Side-chain changes in a minibinder against dihydroneopterin aldolase

A lysine projects from a strand of dihydroneopterin aldolase, placing a positive charge beside a surface rich in prolines. This site, together with a neighbouring helix, is the target of a 68-residue minibinder.

Target sequence: MKPFDEPFAAIDGPRLRGRGWSVFVDELKVPARVGIHAHEHEAPQPIVIDARLEYRCEPSEQGEWIDYDGYCARIASYLAHKPHTRLLETLVADIAALSFREWPALESLTLSVHKPKIRPGTKRVGVSLDWTRGDYLRWTGAAGQI

Starting binder sequence: GKVSAVAVWEKKGKYYIAIWIEDENDPDDLNQFKYEISKEDYEILYKKQYEVDEEFLKSFARKVLANQ

Modelled complex:
Amino acid sequence: MKPFDEPFAAIDGPRLRGRGWSVFVDELKVPARVGIHAHEHEAPQPIVIDARLEYRCEPSEQGEWIDYDGYCARIASYLAHKPHTRLLETLVADIAALSFREWPALESLTLSVHKPKIRPGTKRVGVSLDWTRGDYLRWTGAAGQI
Amino acid sequence: GKVSAVAVWEKKGKYYIAIWIEDENDPDDLNQFKYEISKEDYEILYKKQYEVDEEFLKSFARKVLANQ
């Protein structure tokens, strides 16, 4: 069913956040080279990723849609070969930038990363980022400015 | 337990595998096992990481654990 050019599309009506498709990933556990402490530079460690990806257009055979298996695999491969990143905030921003760069249909991303059980008495501690494509474009423009 | 993640890396001419296993009582609690591996095994596993061949990586990890 096409969202906006079929008779059935009139039933749904436009919604700001529901104007298309949403892909979600819960608790993707992958190794990464990350952290500021000396022992963290010695070896990769697991991180846990949660992501919500929103895009407007229908999937197409020409690859504008988001394949959730492909997304998870790309993140895993990216992190497996990424040089060590000191700050978790930097790692999260790098993953976000990769996401917007490689999936042109992506309009909004909510991305959270945490390390498993790193603080006694605290269930989870991590970093979360919520970007639109506009935020991504401003980020890349700011990073390119002198 | 359940193998949750596997990684391989090189440091100072030596090659390593890390295997993370979910704790029986809390899947957010990962037990880590590290072993030195041969360069030949590292090269195979490094390629499998790039290909994201999870079944191969986890199968190899279980074999490593069984040989300890």
């Amino acid at each position: 069913m096409k969202p906006f050019d079929e008779p059935f599309a009139a039933i749904d009506g436009p919604r700001l956040r529901g104007r298309g498709w949403s892909v979600f990933v819960d608790e993707l556990k992958v190794p990464a080279r990350v952290g500021i402490h000396a022992h963290e530079h010695e070896a990769p460690q697991p991180i846990v990723i949660d992501a919500r990806l929103e895009y407007r257009c229908e999937p197409s055979e020409q690859g504008e849609w988001i394949d959730y298996d492909g997304y998870c695999a790309r993140i895993a491969s990216y992190l497996a070969h990424k040089p060590h990143t000191r700050l978790l905030e930097t790692l999260v921003a790098d993953i976000a930038a990769l996401s917007f760069r490689e999936w042109p249909a992506l309009e909004s991303l909510t991305l959270s990363v945490h390390k498993p059980k790193i603080r006694p008495g605290t269930k989870r501690v991590g970093v979360s980022l919520d970007w639109t494509r506009g935020d991504y474009l401003r980020w890349t423009g700011a990073a390119g400015q002198i | 337990g359940k193998v949750s993640a596997v990684a391989v890396w090189e440091k100072k001419g030596k090659y390593y595998i890390a295997i993370w296993i979910e704790d029986e009582n809390d899947p957010d609690d990962l037990n880590q096992f590290k072993y030195e591996i041969s360069k030949e095994d590292y090269e195979i596993l490094y390629k499998k990481q790039y290909e994201v061949d999870e079944e191969f990586l986890k199968s190899f990890a279980r074999k490593v654990l069984a040989n300890q």

Every structure and every shift in binding described here is computed, not measured.

At the start, binder strand residues A5, A7, W9, W20 and L30 cover the target's P31, P44, P46 and P116. Salt bridges join binder K11, E22, D26 and D28 to target E42, K29, K117 and R124, respectively, while binder Y50 and V52 meet the target helix. Each step makes one change to the incumbent, the best design so far, and is judged against it.

1. W9Y leaves predicted binding unchanged. On the binder's first strand, tryptophan lies against target A43 and P44 and hydrogen-bonds to the backbone of E42. Tyrosine keeps the packing and loses the bond, while binder K11 gains contact with target E42, which may compensate. The starting design remains the incumbent.

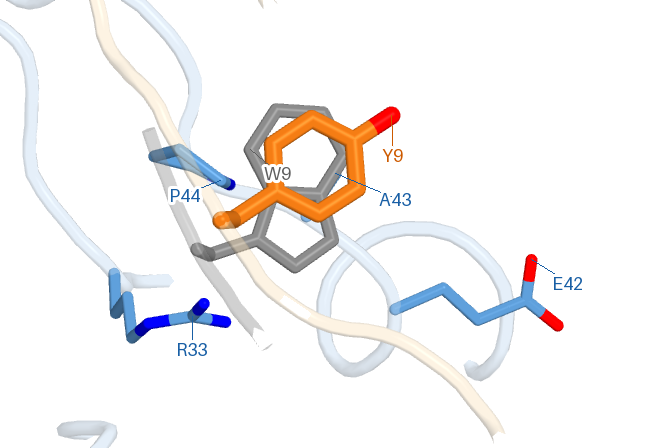
W9Y, with the old side chain in gray, the new one in orange, and target R33, E42, A43 and P44 in blue. Each close-up shows one of several predicted models, with close polar atoms joined by dashes; the discussion ignores those that don't recur across predictions.

2. Y50L gives a better predicted binder and is carried forward. Tyrosine, in the binder's first helix, rests against target H81, whereas leucine reaches both A80 and H81. A compact aliphatic side chain seems to fit this part of the target helix better than a long, flat phenol.

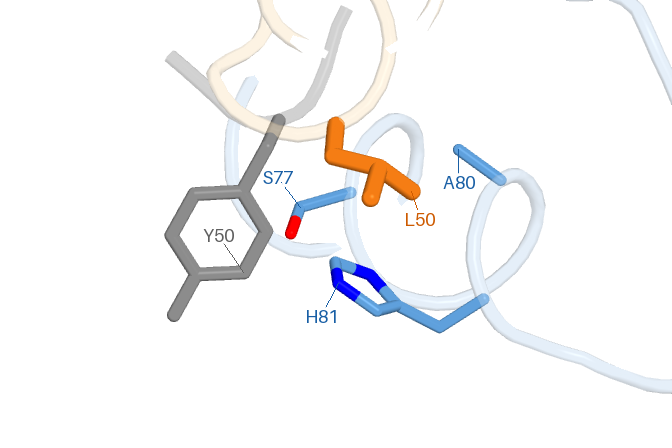
Y50L beside target S77, A80 and H81.

3. L30F is predicted to be harmful. Leucine on the binder's third strand sits against target P46 and P116, and phenylalanine keeps both while adding K29. The extra contact brings no benefit, perhaps because the rigid ring fits the prolines less well. L30 stays.

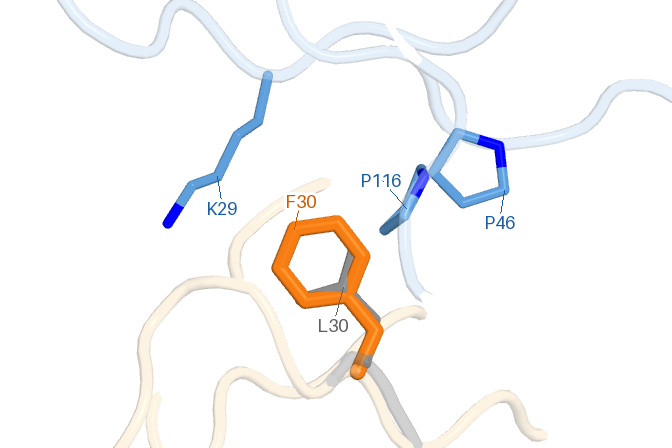
L30F with target K29, P46 and P116.

4. With W9F, predicted binding is reduced, so tryptophan stays. Phenylalanine still covers target A43 and P44 but cannot bond to the E42 backbone, and binder W20 loses target P31. Tyrosine gives up the same bond without penalty, so the cost may lie in the altered neighbouring contacts or in a ring with no polar group.

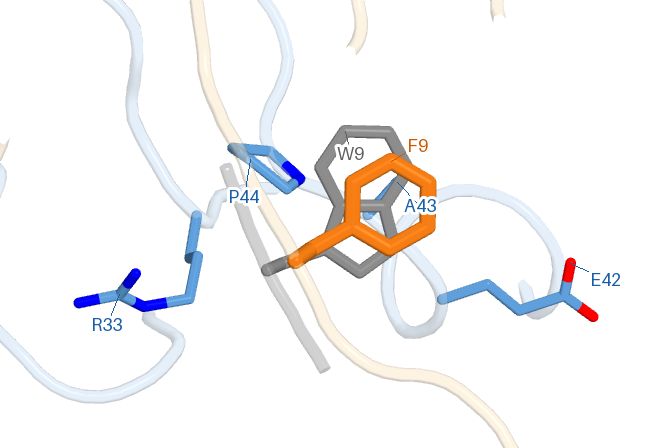
W9F near target R33, E42, A43 and P44.

5. E54T is predicted to be neutral. Neither glutamate nor threonine, in the binder's second helix, keeps up a contact with the target here, which is consistent with the charge being dispensable in this design. The incumbent retains E54.

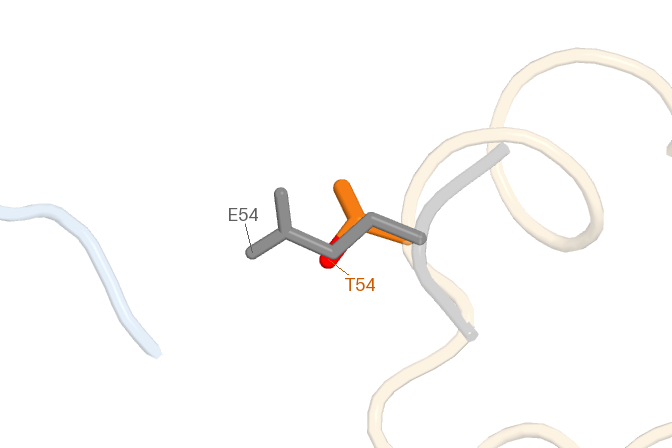
E54T, with no target residue close enough to draw.

6. V6A makes a far poorer predicted binder and is dropped. Both side chains, on the binder's first strand, only graze target P31, so the contacts do not explain the loss. Valine's branching at the beta carbon favors strands, and alanine may support this part of the binder's fold less well.

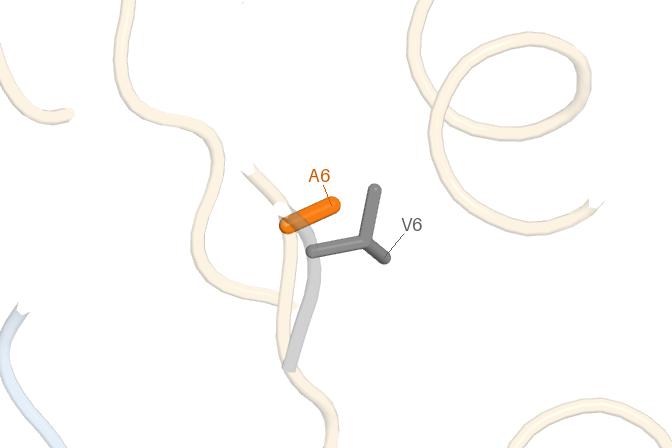
V6A, with no target residue in drawing range.

7. E22R is predicted to be strongly deleterious. Glutamate on the binder's second strand forms a salt bridge with target K29, and arginine puts a like charge there instead. Binder A5 gains target P46 and binder Q49 gains P31, but binder A7 loses P44, W20 loses P31, and W9 loses its hydrogen bond. Repulsion probably shifts the whole sheet on the target. E22 stays.

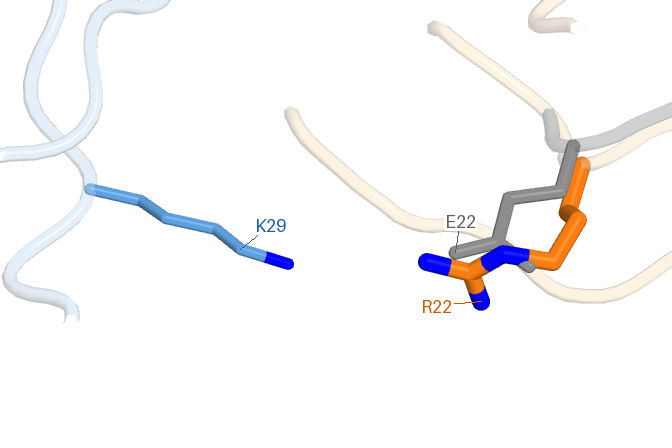
E22R beside target K29, with the old binder laid onto the new pose.

8. K11P sharply reduces predicted binding and is rejected. Lysine on the binder's first strand pairs with target E42, while proline has no lasting partner. Proline also lacks a backbone NH and tends to distort strands, so the loss may reflect both the missing salt bridge and a disturbed fold.

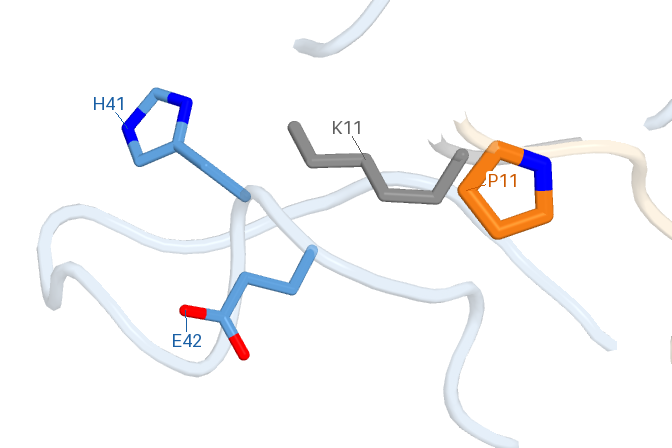
K11P near target H41 and E42.

9. W20F is a poorer predicted binder. From the binder's second strand, tryptophan spans target P31, P44, Q45 and P46, and the smaller ring no longer reaches P44. Binder D29 also loses a salt bridge to target K117. New contacts from binder L30 to target K29 and from binder Q49 to target A80 apparently do not make up for this. W20 stays.

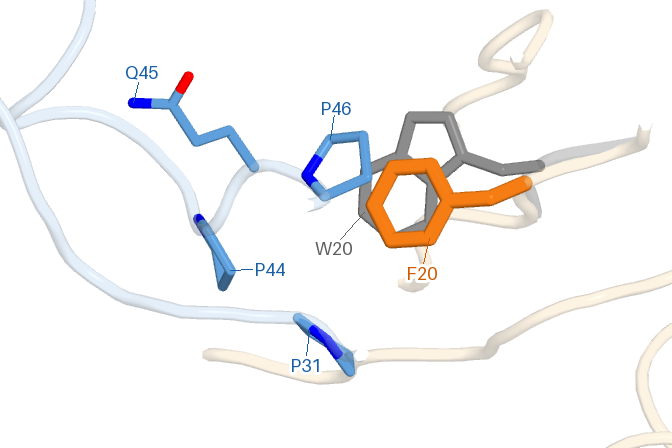
W20F with target P31, P44, Q45 and P46.

10. V52I is predicted to be very harmful and is not kept. This binder loop residue moves from target A76 and S77 to L28, C72 and A76. Some contacts form elsewhere, but binder E22 loses its salt bridge to target K29, and binder A7 and W20 lose target P44 and P31, respectively. The added bulk seems to push the binder into a less favorable pose.

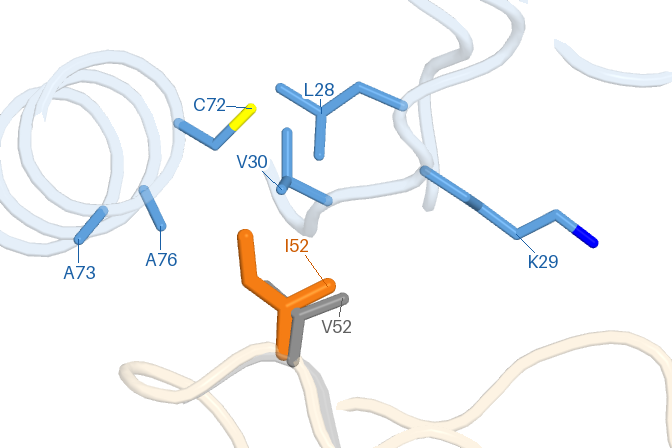
V52I among target L28, K29, V30, C72, A73 and A76, with the old binder laid onto the new pose.

11. Q32E improves predicted binding and joins the incumbent. Neither residue, on the binder's third strand, holds a persistent contact with the target, so direct contacts offer no explanation. Longer-range attraction to the site's lysines and arginines is one possibility.

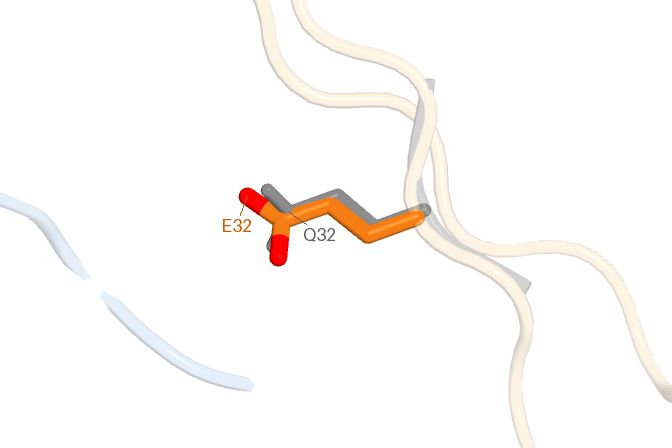
Q32E, with no target residue near enough to show.

12. V52G is predicted to be beneficial and is carried forward. In the incumbent, valine presses against target A73, A76 and S77, which glycine only skims. Binder E54 now meets target A76 and binder L30 meets K29, while binder A5 eases off target P31. Taken with the isoleucine result, this suggests that less bulk, or a more flexible loop, lets the binder settle against the helix.

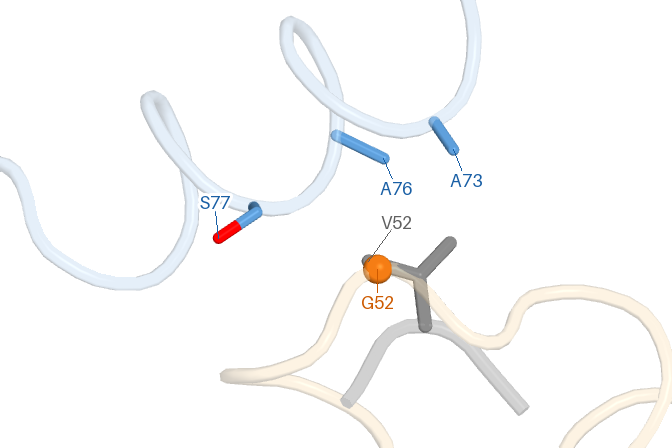
V52G beside target A73, A76 and S77.

13. With A5E, predicted binding is greatly reduced. Alanine on the binder's first strand lightly brushes target K29, V30 and P31. Glutamate lies against K29, but binder S4 loses its contact with that lysine, and the salt bridges from binder E22 and D28 to target K29 and R124 disappear. The longer acidic side chain probably crowds an already occupied spot. A5 stays.

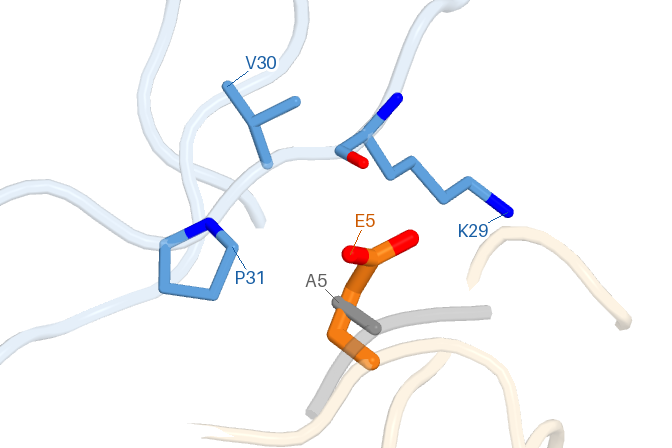
A5E with target K29, V30 and P31.

14. E51R is predicted to be harmless, and the incumbent stands. Glutamate in the binder's first helix makes only glancing contact with target S77, as does arginine with A73 and S77. Tolerance of a full charge reversal suggests that this side chain faces mostly solvent.

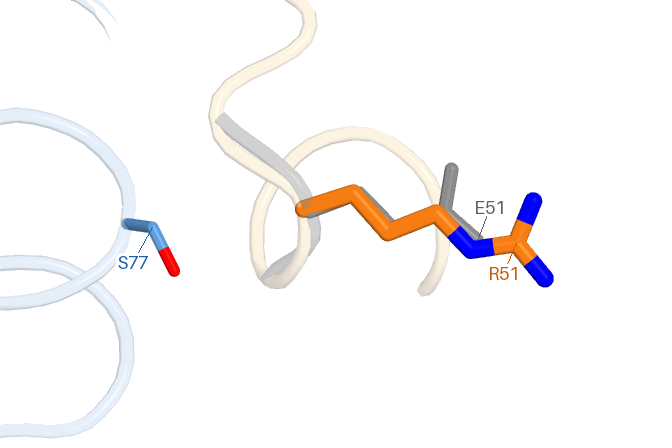
E51R near target S77.

15. A5G yields a much poorer predicted binder and is discarded. Glycine gives up alanine's faint contacts with target K29, V30 and P31. Binder L30 also loses target K29, although the backbone of binder P27 gains a hydrogen bond to it. These modest shifts hardly explain so large a loss, and glycine may be loosening the strand.

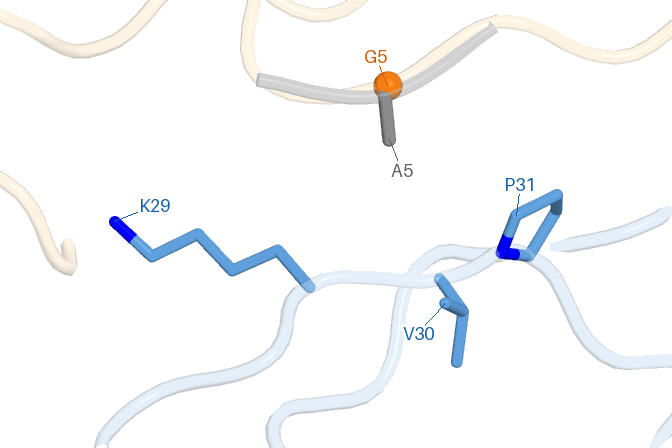
A5G beside target K29, V30 and P31.

16. After V6T, predicted binding is unchanged, and V6 is retained. Threonine, like valine, scarcely reaches target P31, and binder L30 loses target K29 at no evident cost. Threonine shares the beta branch that alanine lacks, which supports the idea that shape matters here for the binder's own strand.

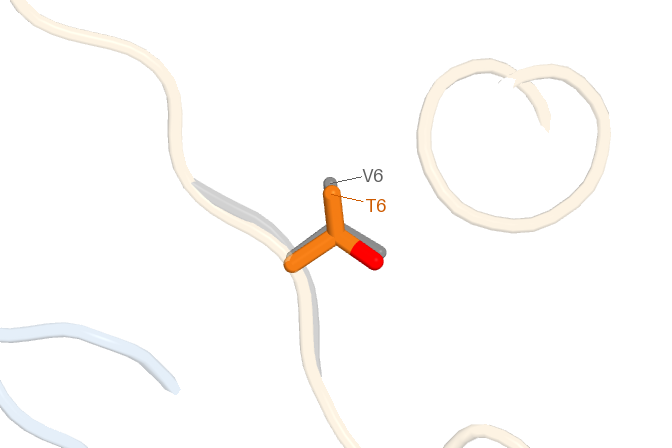
V6T, with no target residue close enough to appear.

17. S4V is neutral for predicted binding. Serine on the binder's first strand lies alongside target K29, and valine does the same, so the contact does not seem to need a hydroxyl group. The incumbent keeps S4.

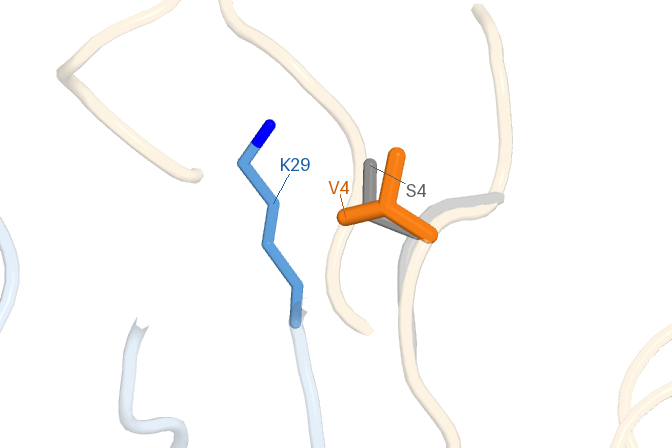
S4V next to target K29.

18. S4L is predicted to be harmless but brings no gain, so it is not adopted. Leucine keeps serine's contact with target K29, while binder E22 loses its salt bridge to that lysine. Nonpolar contact may offset the loss, or the bridge itself may matter less than avoiding repulsion there.

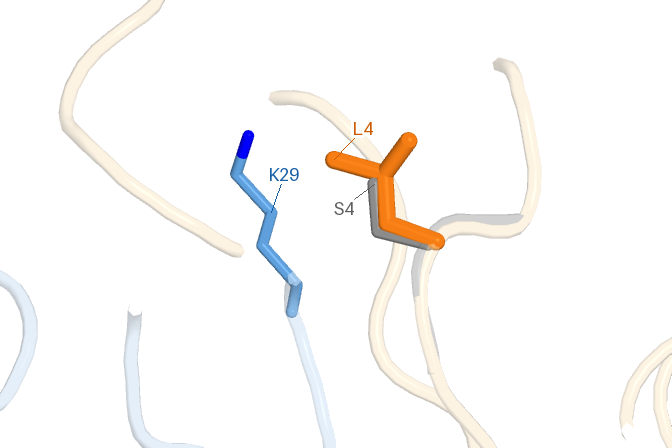
S4L alongside target K29.

19. W20D is predicted to be severely deleterious, and tryptophan stays. In this incumbent the indole covers target P44, Q45 and P46, whereas aspartate reaches only P46. A new backbone hydrogen bond from binder P27 to target K29 does not compensate. A short, charged side chain is probably a poor partner for nonpolar proline rings.

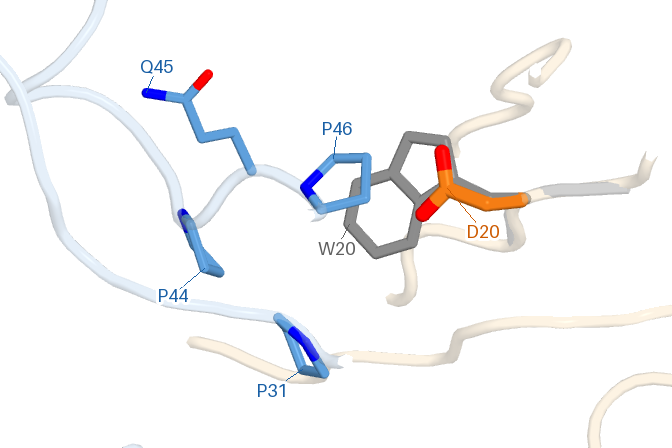
W20D with target P31, P44, Q45 and P46.

The best design overall carries Y50L, Q32E and V52G. It is a far better predicted binder than the start, and its interface is modelled with confidence.

Final binder sequence: GKVSAVAVWEKKGKYYIAIWIEDENDPDDLNEFKYEISKEDYEILYKKQLEGDEEFLKSFARKVLANQ

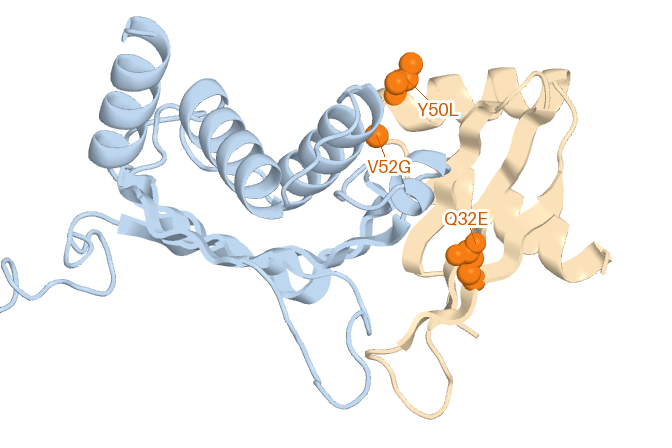
The whole final complex, with the target in pale blue, the binder in pale orange, and side chains that differ from the start as orange spheres.

The predictions favor a binder that covers the target's prolines with well-fitted nonpolar side chains. Over target P44, Q45 and P46, binder position 20 does best with tryptophan, worse with phenylalanine and far worse with aspartate. Binder position 9 accepts tryptophan or tyrosine against target A43 and P44, and position 30 prefers leucine against target P46 and P116. Phenylalanine is disfavored at both.

Around this patch, the favored design pairs binder K11, E22, D28 and D29 with target E42, K29, R124 and K117, although D28 and D29 are never varied. Glutamate at binder position 32 is predicted to help without a direct contact. Along the target helix, the predictions prefer leucine at binder position 50 and glycine at 52. On the first strand they prefer alanine at 5 and a beta-branched residue at 6, while positions 4, 51 and 54 tolerate the changes tried.

The predictions argue most strongly against a positive charge at binder position 22, facing target K29, and a small acid at 20, facing the prolines. They are similarly unfavorable to added bulk at 52, glutamate or glycine at 5, alanine at 6 and proline at 11.